# A nanobody against a bacterial histidine kinase: reading an interface change by change

Target, a histidine kinase from Bacillaceae, possibly one domain of it, numbered from 1 along the chain: MEIKSILMSSENHNGWKIEDLLEQVIVEVSHKINKIINDPSPQAQLVVRNNLAIIEHLGAAEALQRSSYVVLDAMKPNEGPAGKPRIGK

Starting design, a 122-residue nanobody, also numbered straight along its chain: QVQLVESGGGSVQAGGSLRLSCAASGSTFSSLSFGWYRQAPGKQRELVAAISSGGYPVYADFVKGRFTISRDNAKNTVYLQMNSLKPEDTAVYYCKAATNFESLGGDGDTYWGQGTQVTVSS

Modelled complex:
């Protein structure tokens, strides 16, 4: 049985780049807390605090991935100034 | 150690727009998270929008797409673009900074500006 892959690779051209997936998850986590961010209950405040920390952790992970990508691009010819998703062949 | 100066408040008719600015100094701006809060007379202070150090925003549900928080690390400034303003948006708006995004919801290691008045008339 083949495991369904979500990340872009030479075997999955339509997959996500890690940095783009992380950004989308951050947006969706932000939307989930909108309704409760000012709820004064201790339970809601804990969930909000945890989700804000999750956004920070995901943002840090995205920054590391983009940092690695900058290094890798400097070592190889690029597709152009704007860059395009890596296309596996 | 962080100083925050808000500006851009004022009076506007319902349906109008304002852009609030929060200039920060005294620490590395790019490592800070920021929030905009508001307090109307006789009401509790409430979060309007917040933005992480990485630039990821969250909004209170009542914003409904009308406001946009952004940051400019080159200018050490956070903005709140407020569109489609309503009389119920009348309040003093405060900028808050924190060393961790999750700390914006609490009292530890946070810094407040003095506030800027926004008045929306019918």
């Amino acid at each position: 049985m083949e495991i369904k892959s979500i990340l872009m690779s030479s075997e999955n051209h339509n997959g996500w780049k890690i940095e783009d997936l992380l950004e989308q998850v951050i947006v969706e986590v932000s939307h989930k807390i909108n309704k409760i961010i000012n709820d004064p209950s201790p339970q809601a405040q804990l969930v909000v605090r945890n989700n804000l920390a999750i956004i920070e952790h995901l943002g840090a992970a995205e920054a590391l991935q983009r940092s690695s990508y900058v290094v890798l691009d400097a070592m190889k010819p690029n597709e152009g100034p704007a860059g395009k998703p890596r296309i596996g062949k | 150690q962080v100083q925050l100066v808000e500006s851009g408040g004022g009076s506007v008719q319902a349906g109008g727009s304002l852009r609030l600015s929060c200039a920060a100094s005294g620490s590395t701006f790019s490592s800070l998270s920021f929030g905009w809060y508001r307090q109307a007379p006789g009401k509790q202070r409430e979060l309007v929008a917040a933005i992480s150090s990485g630039g990821y925003p969250v909004y209170a549900d009542f914003v409904k797409g009308r406001f946009t928080i952004s940051r400019d690390n080159a200018k050490n400034t956070v903005y709140l673009q407020m569109n489609s303003l309503k009389p119920e948006d009348t309040a003093v708006y405060y900028c808050k900074a924190a060393t961790n995004f999750e700390s914006l919801g609490g009292d530890g290691d946070t810094y407040w500006g003095q506030g800027t008045q926004v008045t929306v008339s019918s």

The structures and binding effects described here were all computed; none was measured.

## The CDR3 aromatic, F101

The first variant carried F101→G, and it was predicted to be a much weaker binder than the working design, which at this point was the starting nanobody. F101 sits in CDR3, where its ring lay against L52, I55 and E56 of the target. Glycine has no side chain to put there, so the likeliest reason is the loss of that greasy contact. The variant's own modelled pose was too uncertain to read, and F101 was kept.

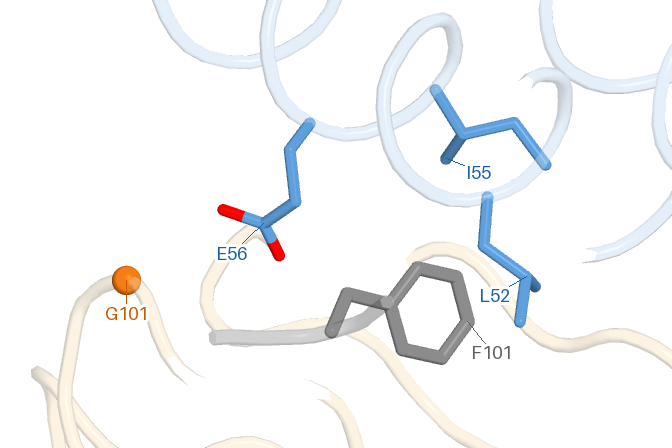
Close-up of F101→G laid onto the earlier design's pose, with the old side chain gray, the new residue orange and target residues L52, I55 and E56 blue. Each close-up shows one of several predicted models, with close polar atoms joined by dashes; a bond that most other predictions lack is treated as absent in the text.

F101→L, tried at the same position, came out behind in the prediction, by a plain margin. Leucine is still greasy, but it is smaller than phenylalanine and not aromatic. It may therefore have covered L52, I55 and E56 less fully, although the model did not place the variant reliably enough to show this. Phenylalanine stayed.

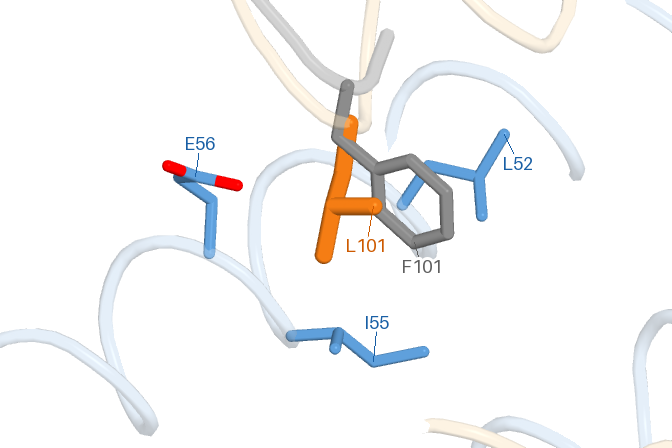
Close-up of F101→L, with target residues L52, I55 and E56.

## Small serines near E56

S33→N was expected to be a weaker binder than the working design. S33 belongs to CDR1 and made only slight contact with the target's E56. Asparagine is also polar but bulkier, and one possibility is that the extra size was poorly accommodated. No dependable pose was available to test that idea, and the serine was retained.

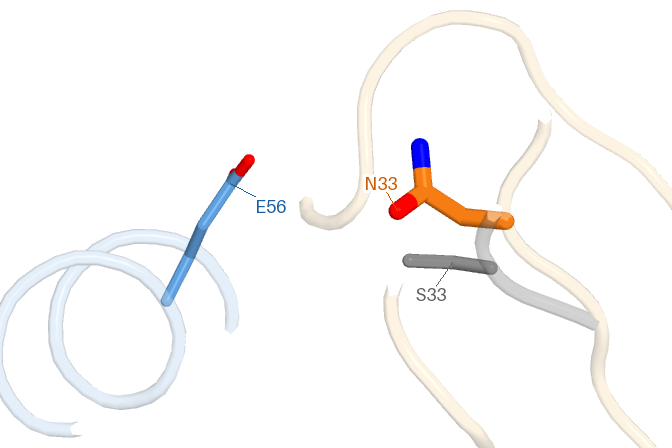
Close-up of S33→N, with target residue E56.

S52→I, in CDR2, underperformed in silico by a large margin. The original serine, like S33, had just grazed the target's E56. Isoleucine is larger and cannot hydrogen-bond through its side chain, so it probably suited a spot beside a charged glutamate poorly. The new contacts could not be read with confidence. S52 remained in the working design.

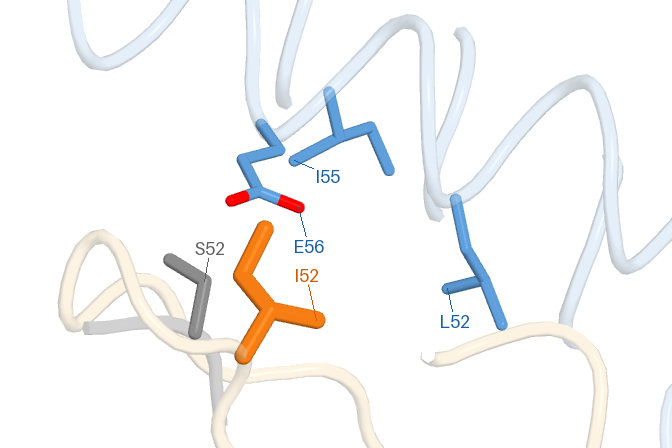
Close-up of S52→I, with target residues L52, I55 and E56.

## CDR3 and its CDR2 neighbors

E102→L was predicted to bind much more weakly. E102, next to F101 in CDR3, rested against the target's R49 and A53. The change replaced a charged side chain with a greasy one of similar length. The contacts alone do not explain so large a drop, and the uncertain pose of the variant offered no further clue. E102 was kept.

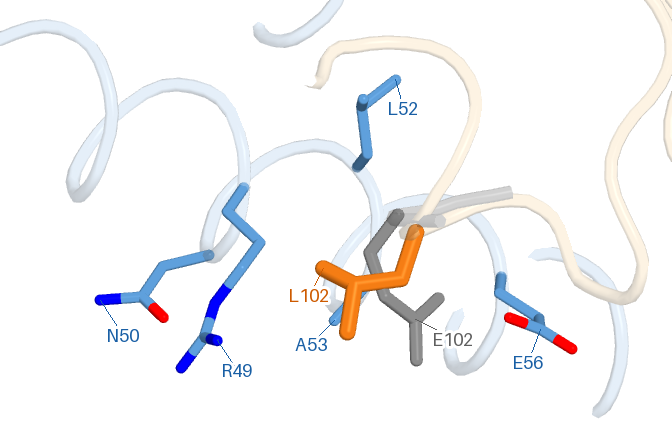
Close-up of E102→L, with target residues R49, N50, L52, A53 and E56.

The variant S53→Y + F101→I fell far behind the working design in the prediction. In CDR2, S53 had hydrogen-bonded to the target's E56, while F101 covered L52, I55 and that same glutamate. Isoleucine gave up the aromatic ring, which may have cost contact. With two changes made together and no trustworthy pose, the share owed to each is unknown. Neither was adopted.

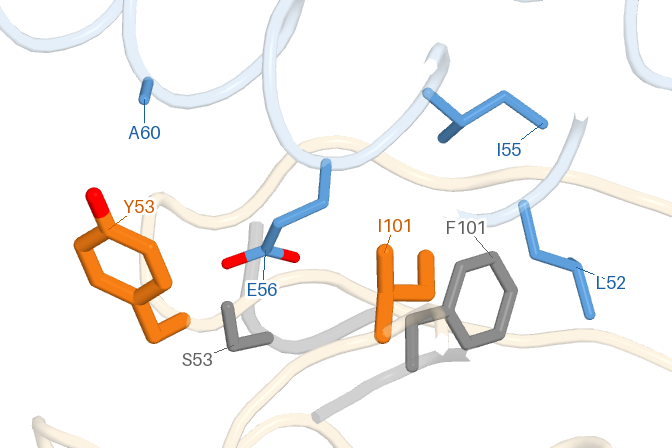
Close-up of S53→Y and F101→I, with target residues L52, I55, E56 and A60.

F101→M was expected to be a weaker binder, though not drastically so. Methionine is long, flexible and greasy, yet it lacks the flat ring that had lain over the target's L52, I55 and E56. Greasiness by itself was apparently not enough at this position. That remains an inference, because the modelled arrangement was unsettled. F101 stayed in place.

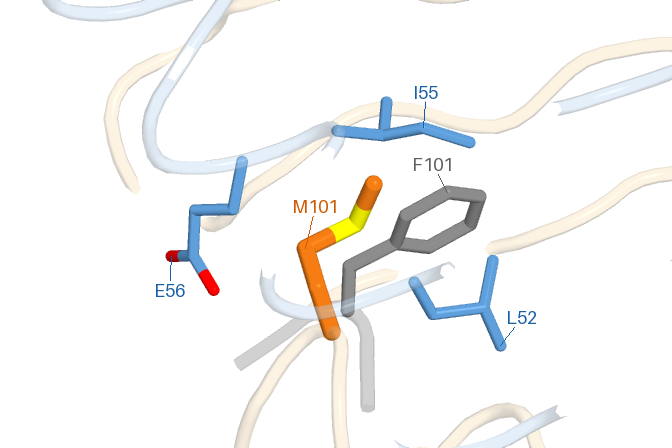
Close-up of F101→M, with target residues L52, I55 and E56.

With E102→D, the computed binding was again weaker than that of the working design. Aspartate keeps the negative charge of glutamate on a shorter side chain. The charge was thus not sufficient, and the shorter reach may have reduced cover over the target's R49 and A53. The pose was too doubtful to confirm it. Glutamate was retained.

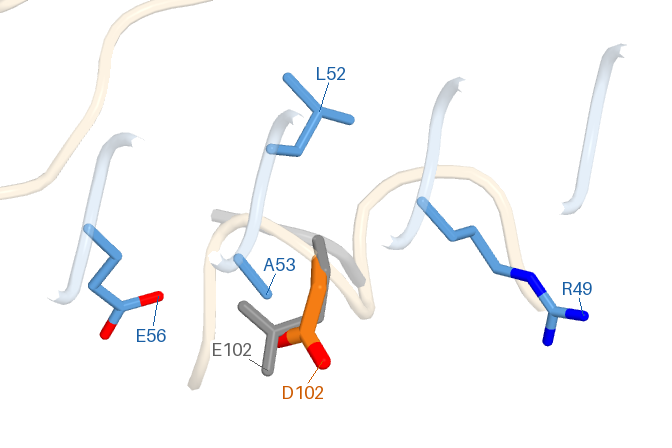
Close-up of E102→D, with target residues R49, L52, A53 and E56.

S52→F + S53→F + P57→L, three changes within CDR2, gave a variant predicted to be much weaker. Before them, S52 lightly touched the target's E56, S53 hydrogen-bonded to it, and the backbone of P57 hydrogen-bonded to S30. Two large greasy rings replaced two small polar groups near a charged residue, a plausible source of trouble. The test did not separate the three, and the model settled on no clear pose. All three original residues were kept.

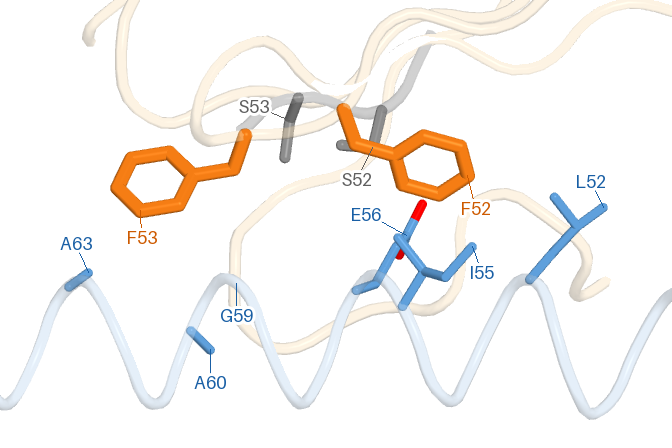
Close-up of S52→F and S53→F, with target residues L52, I55, E56, G59, A60 and A63.

S33→A + Y56→G + F101→W underperformed in silico, by a plain margin. Y56, in CDR2, had lain against the target's I26 and G59 and hydrogen-bonded to E62; glycine has no side chain with which to do either. That loss may have contributed. The effects of the smaller residue at 33 and the larger aromatic at 101 cannot be separated from it, and the pose was unreliable. The working design was unchanged.

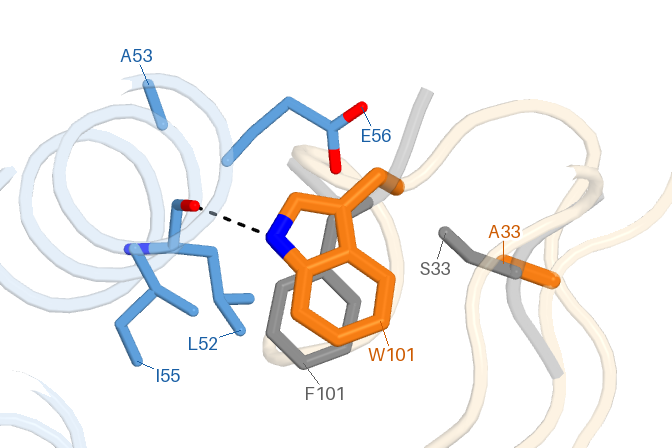
Close-up of S33→A and F101→W, with target residues L52, A53, I55 and E56.

F101→G + E102→W was expected to be a far weaker binder. The pair stripped the side chain from 101, which had covered the target's L52, I55 and E56, and put a bulky aromatic at 102, where glutamate had rested against R49 and A53. The tryptophan evidently did not make up for what was lost at 101. Its own effect is unknown, as no firm pose emerged. Both residues reverted to F101 and E102.

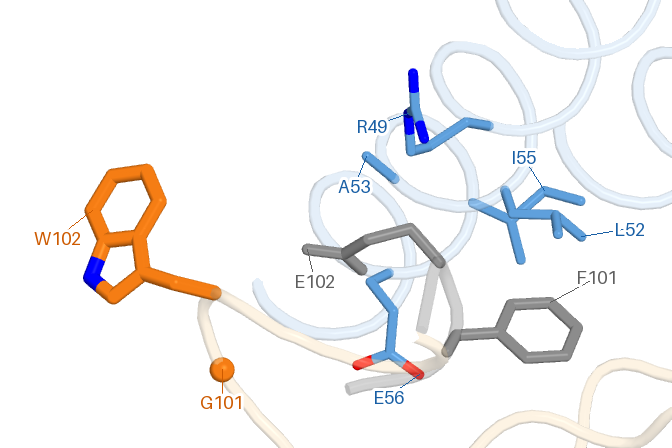
Close-up of F101→G and E102→W laid onto the earlier design's pose, with target residues R49, L52, A53, I55 and E56.

S52→R + F101→Y also came out far behind in the prediction. On paper, arginine at 52 brought a positive charge toward the target's E56, and tyrosine kept an aromatic ring at 101. Neither apparent advantage carried the variant. Arginine is much larger than the serine it replaced, so crowding is possible, but the two changes were not separated and the pose was not dependable. Neither was taken up.

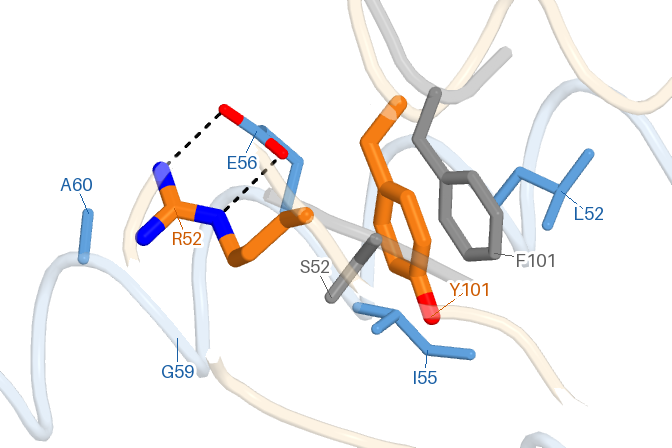
Close-up of S52→R and F101→Y, with target residues L52, I55, E56, G59 and A60.

## The far end of CDR3, near R49

Y59→D + G105→L outperformed the working design in silico, and both changes were carried forward. Y59, in CDR2, had only brushed the target's N34; D59 hydrogen-bonded to it. In CDR3, G105 had made no lasting contact, whereas L105 settled against V48, R49 and L52, and its backbone hydrogen-bonded to R49. The backbone of F101 also gained a hydrogen bond to E56. Against this, S53 lost its hydrogen bond to E56, V58 lost contact with I33, and E102 now lay near the like-charged E56. Added greasy contact from L105 probably helped, though the pair was not tested apart.

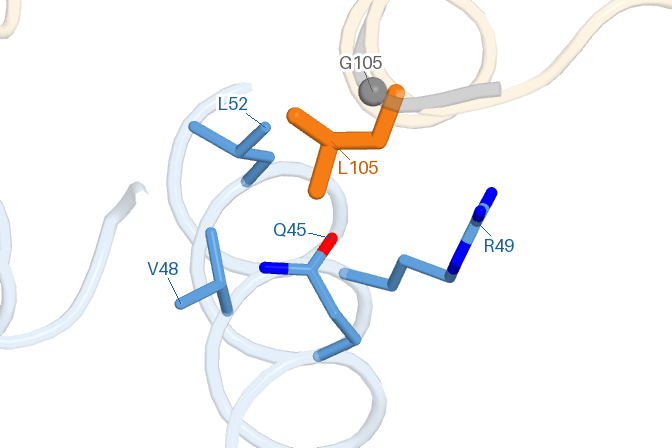
Close-up of G105→L, with target residues Q45, V48, R49 and L52.

V58→I + G106→R, made on that updated design, was predicted to be a weaker binder. V58, in CDR2, had rested against the target's S30, I37 and L52; isoleucine kept the first two and lost L52. In CDR3, G106 had hardly met R49, while R106 lay against it with the same positive charge, which probably brought some repulsion. Hydrogen bonds from the P57 backbone to S30, from D59 to N34 and from the L105 backbone to R49 also disappeared. The blame cannot be divided between the two changes, and neither was kept.

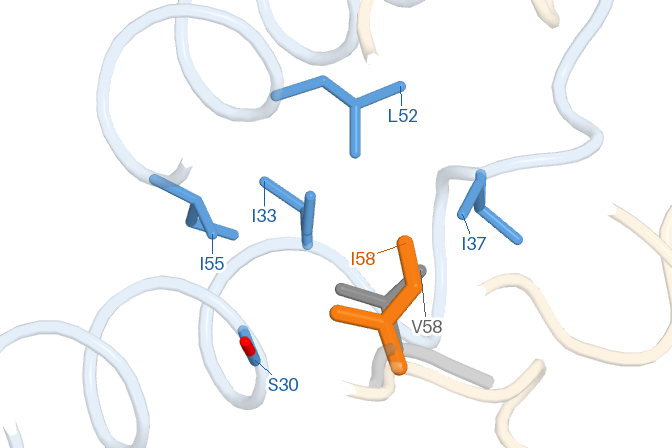
Close-up of V58→I, with target residues S30, I33, I37, L52 and I55.

## CDR2 between I26 and E62

Y56→P was expected to bind much more weakly than the working design. Y56 had combined two roles, lying against the target's I26 and G59 and hydrogen-bonding to E62. Proline's side chain cannot form a hydrogen bond, so at least the second role was probably lost. The computed pose was too uncertain to show what replaced it. Tyrosine stayed for the time being.

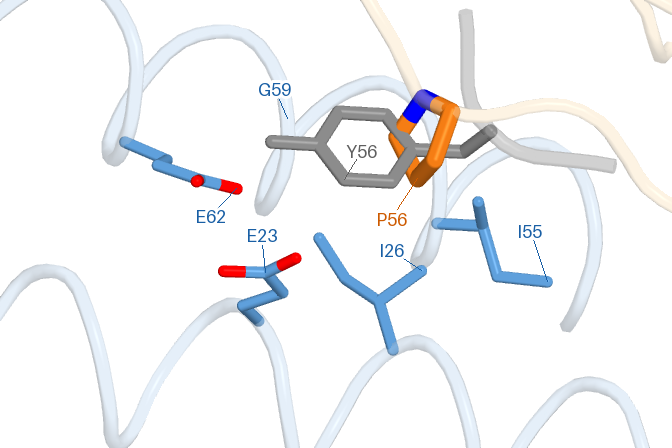
Close-up of Y56→P, with target residues E23, I26, I55, G59 and E62.

S33→H + F101→L fell well behind in the prediction. S33 still made only slight contact with the target's E56, while F101 covered L52, I55 and E56 and also hydrogen-bonded to E56 through its backbone. Leucine again removed the aromatic ring, a likely part of the loss. What histidine did at 33 was not isolated, and no clear pose was available. S33 and F101 were retained.

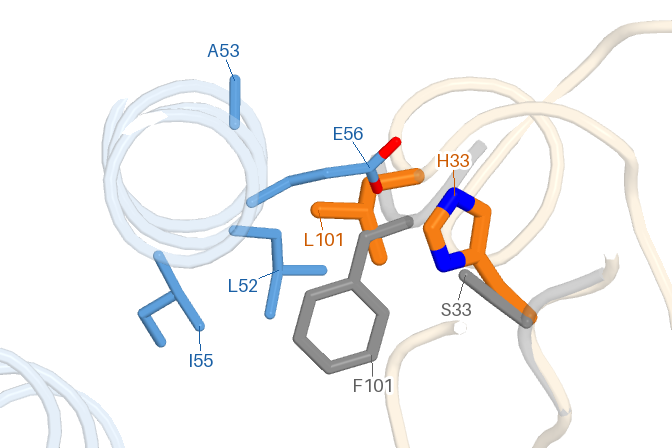
Close-up of S33→H and F101→L laid onto the earlier design's pose, with target residues L52, A53, I55 and E56.

Y56→H came out ahead in the prediction and became part of the working design. Histidine kept the hydrogen bond to the target's E62, added one to E23 and stayed against I26, while giving up contact with G59. The backbone hydrogen bond from L105 to R49 was also lost. A polar ring that could engage two acidic residues probably suited this spot better than tyrosine. Here the change stood alone, so the predicted gain belongs to it.

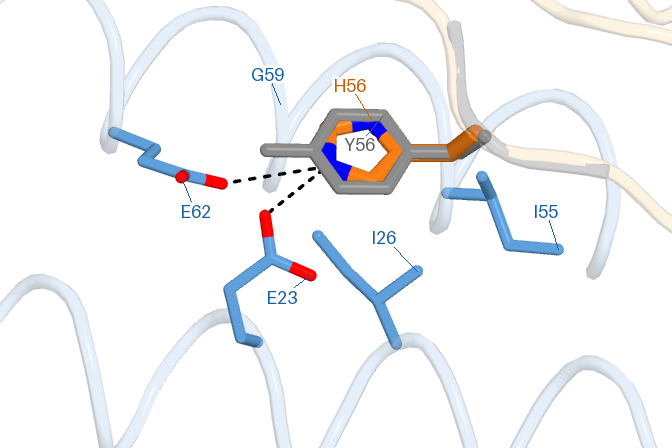
Close-up of Y56→H, with target residues E23, I26, I55, G59 and E62.

S53→H + V58→L was predicted to be a much weaker binder. H53 kept the hydrogen bond to the target's E56 and gained closer contact with it, so that local picture looked favorable. V58, however, had rested firmly against S30, I37 and L52, and L58 only skimmed them along with I33 and I55. The backbone hydrogen bond from P57 to S30 went too. Poorer cover by leucine is the likelier cause, but the changes were not tested separately. Both were dropped.

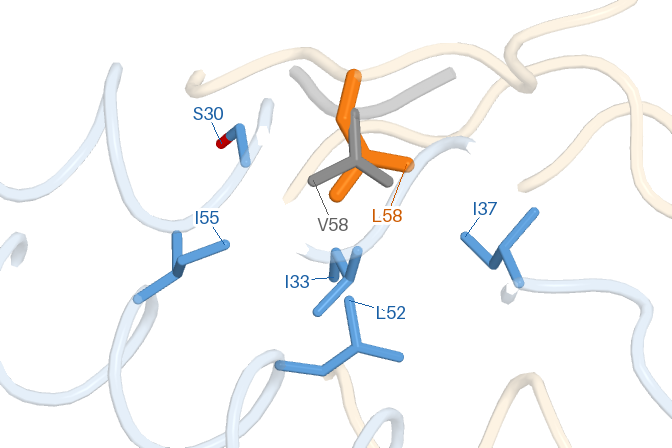
Close-up of V58→L, with target residues S30, I33, I37, L52 and I55.

G54→R + D59→Y + E102→P outperformed the working design in silico, and all three were adopted. G54 had no lasting contact, whereas R54 lay against the target's G59 and A60. Y59, a return to the original residue, only brushed N34 and lost the aspartate's hydrogen bond. P102 still covered R49 and A53, added L52, and removed a negative charge from beside E56, which probably eased repulsion. H56 gained I55 but lost its hydrogen bond to E62, and the P57 backbone lost its bond to S30. The gain belongs to the set, not to any one member.

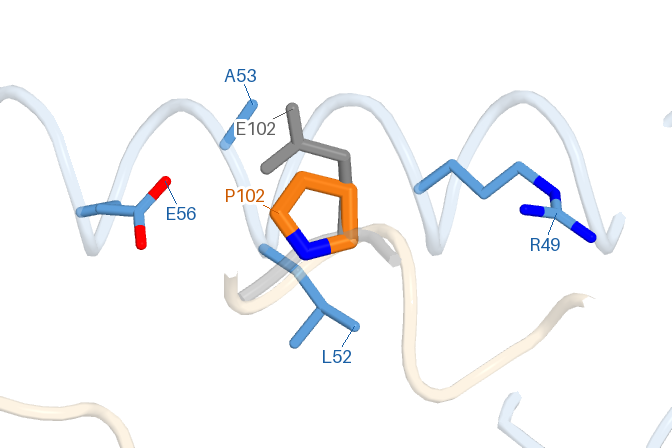
Close-up of E102→P, with target residues R49, L52, A53 and E56.

The last working design was also the best overall, and was predicted to bind far better than the start. It differed by G54→R, Y56→H, E102→P and G105→L: QVQLVESGGGSVQAGGSLRLSCAASGSTFSSLSFGWYRQAPGKQRELVAAISSRGHPVYADFVKGRFTISRDNAKNTVYLQMNSLKPEDTAVYYCKAATNFPSLLGDGDTYWGQGTQVTVSS

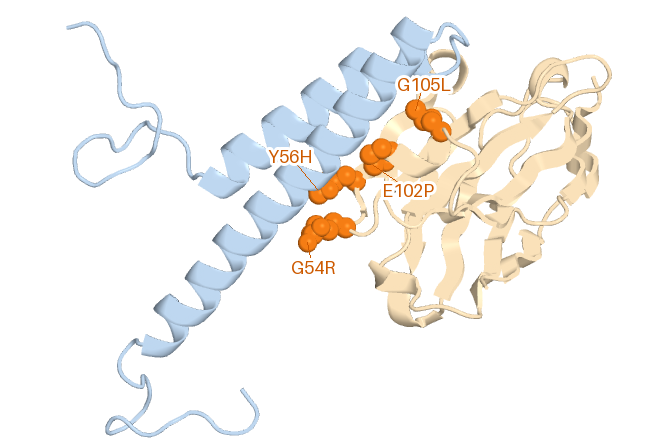
The whole final complex, with the target pale blue, the binder pale orange and the side chains that differ from the start shown as orange spheres.

## What this target wants from a binder

The predictions favor a greasy CDR3 surface against the target's helices. Phenylalanine at 101 is the clearest requirement: glycine, leucine and methionine each lowered predicted binding alone, and every combination that replaced it also fell, though tryptophan and tyrosine were never tested alone. Leucine at 105 extends the surface over V48, R49 and L52, with the caution that it arrived alongside another change. Position 102 is less simple. Leucine and aspartate did worse than glutamate in the starting design, yet proline was accepted later as one of three changes.

In CDR2, position 56 favors a side chain that can both hydrogen-bond to acidic E23 or E62 and lie against I26; histidine did this best, and proline did poorly. Valine at 58 is worth keeping against S30, I37 and L52, although its replacements were always tested with other changes. Arginine at 54 can cover G59 and A60, but its separate value is unknown. Around it, the framework residues L47, against I37 and N38, and D61, beside N34 and K35, were never varied and complete the final interface.

The predictions advise against enlarging the small serines at 33 and 52 near E56, most clearly for asparagine at 33 and isoleucine at 52. They also give reason to avoid placing like charges together, such as an arginine at 106 beside R49, though that case too was tested only in combination.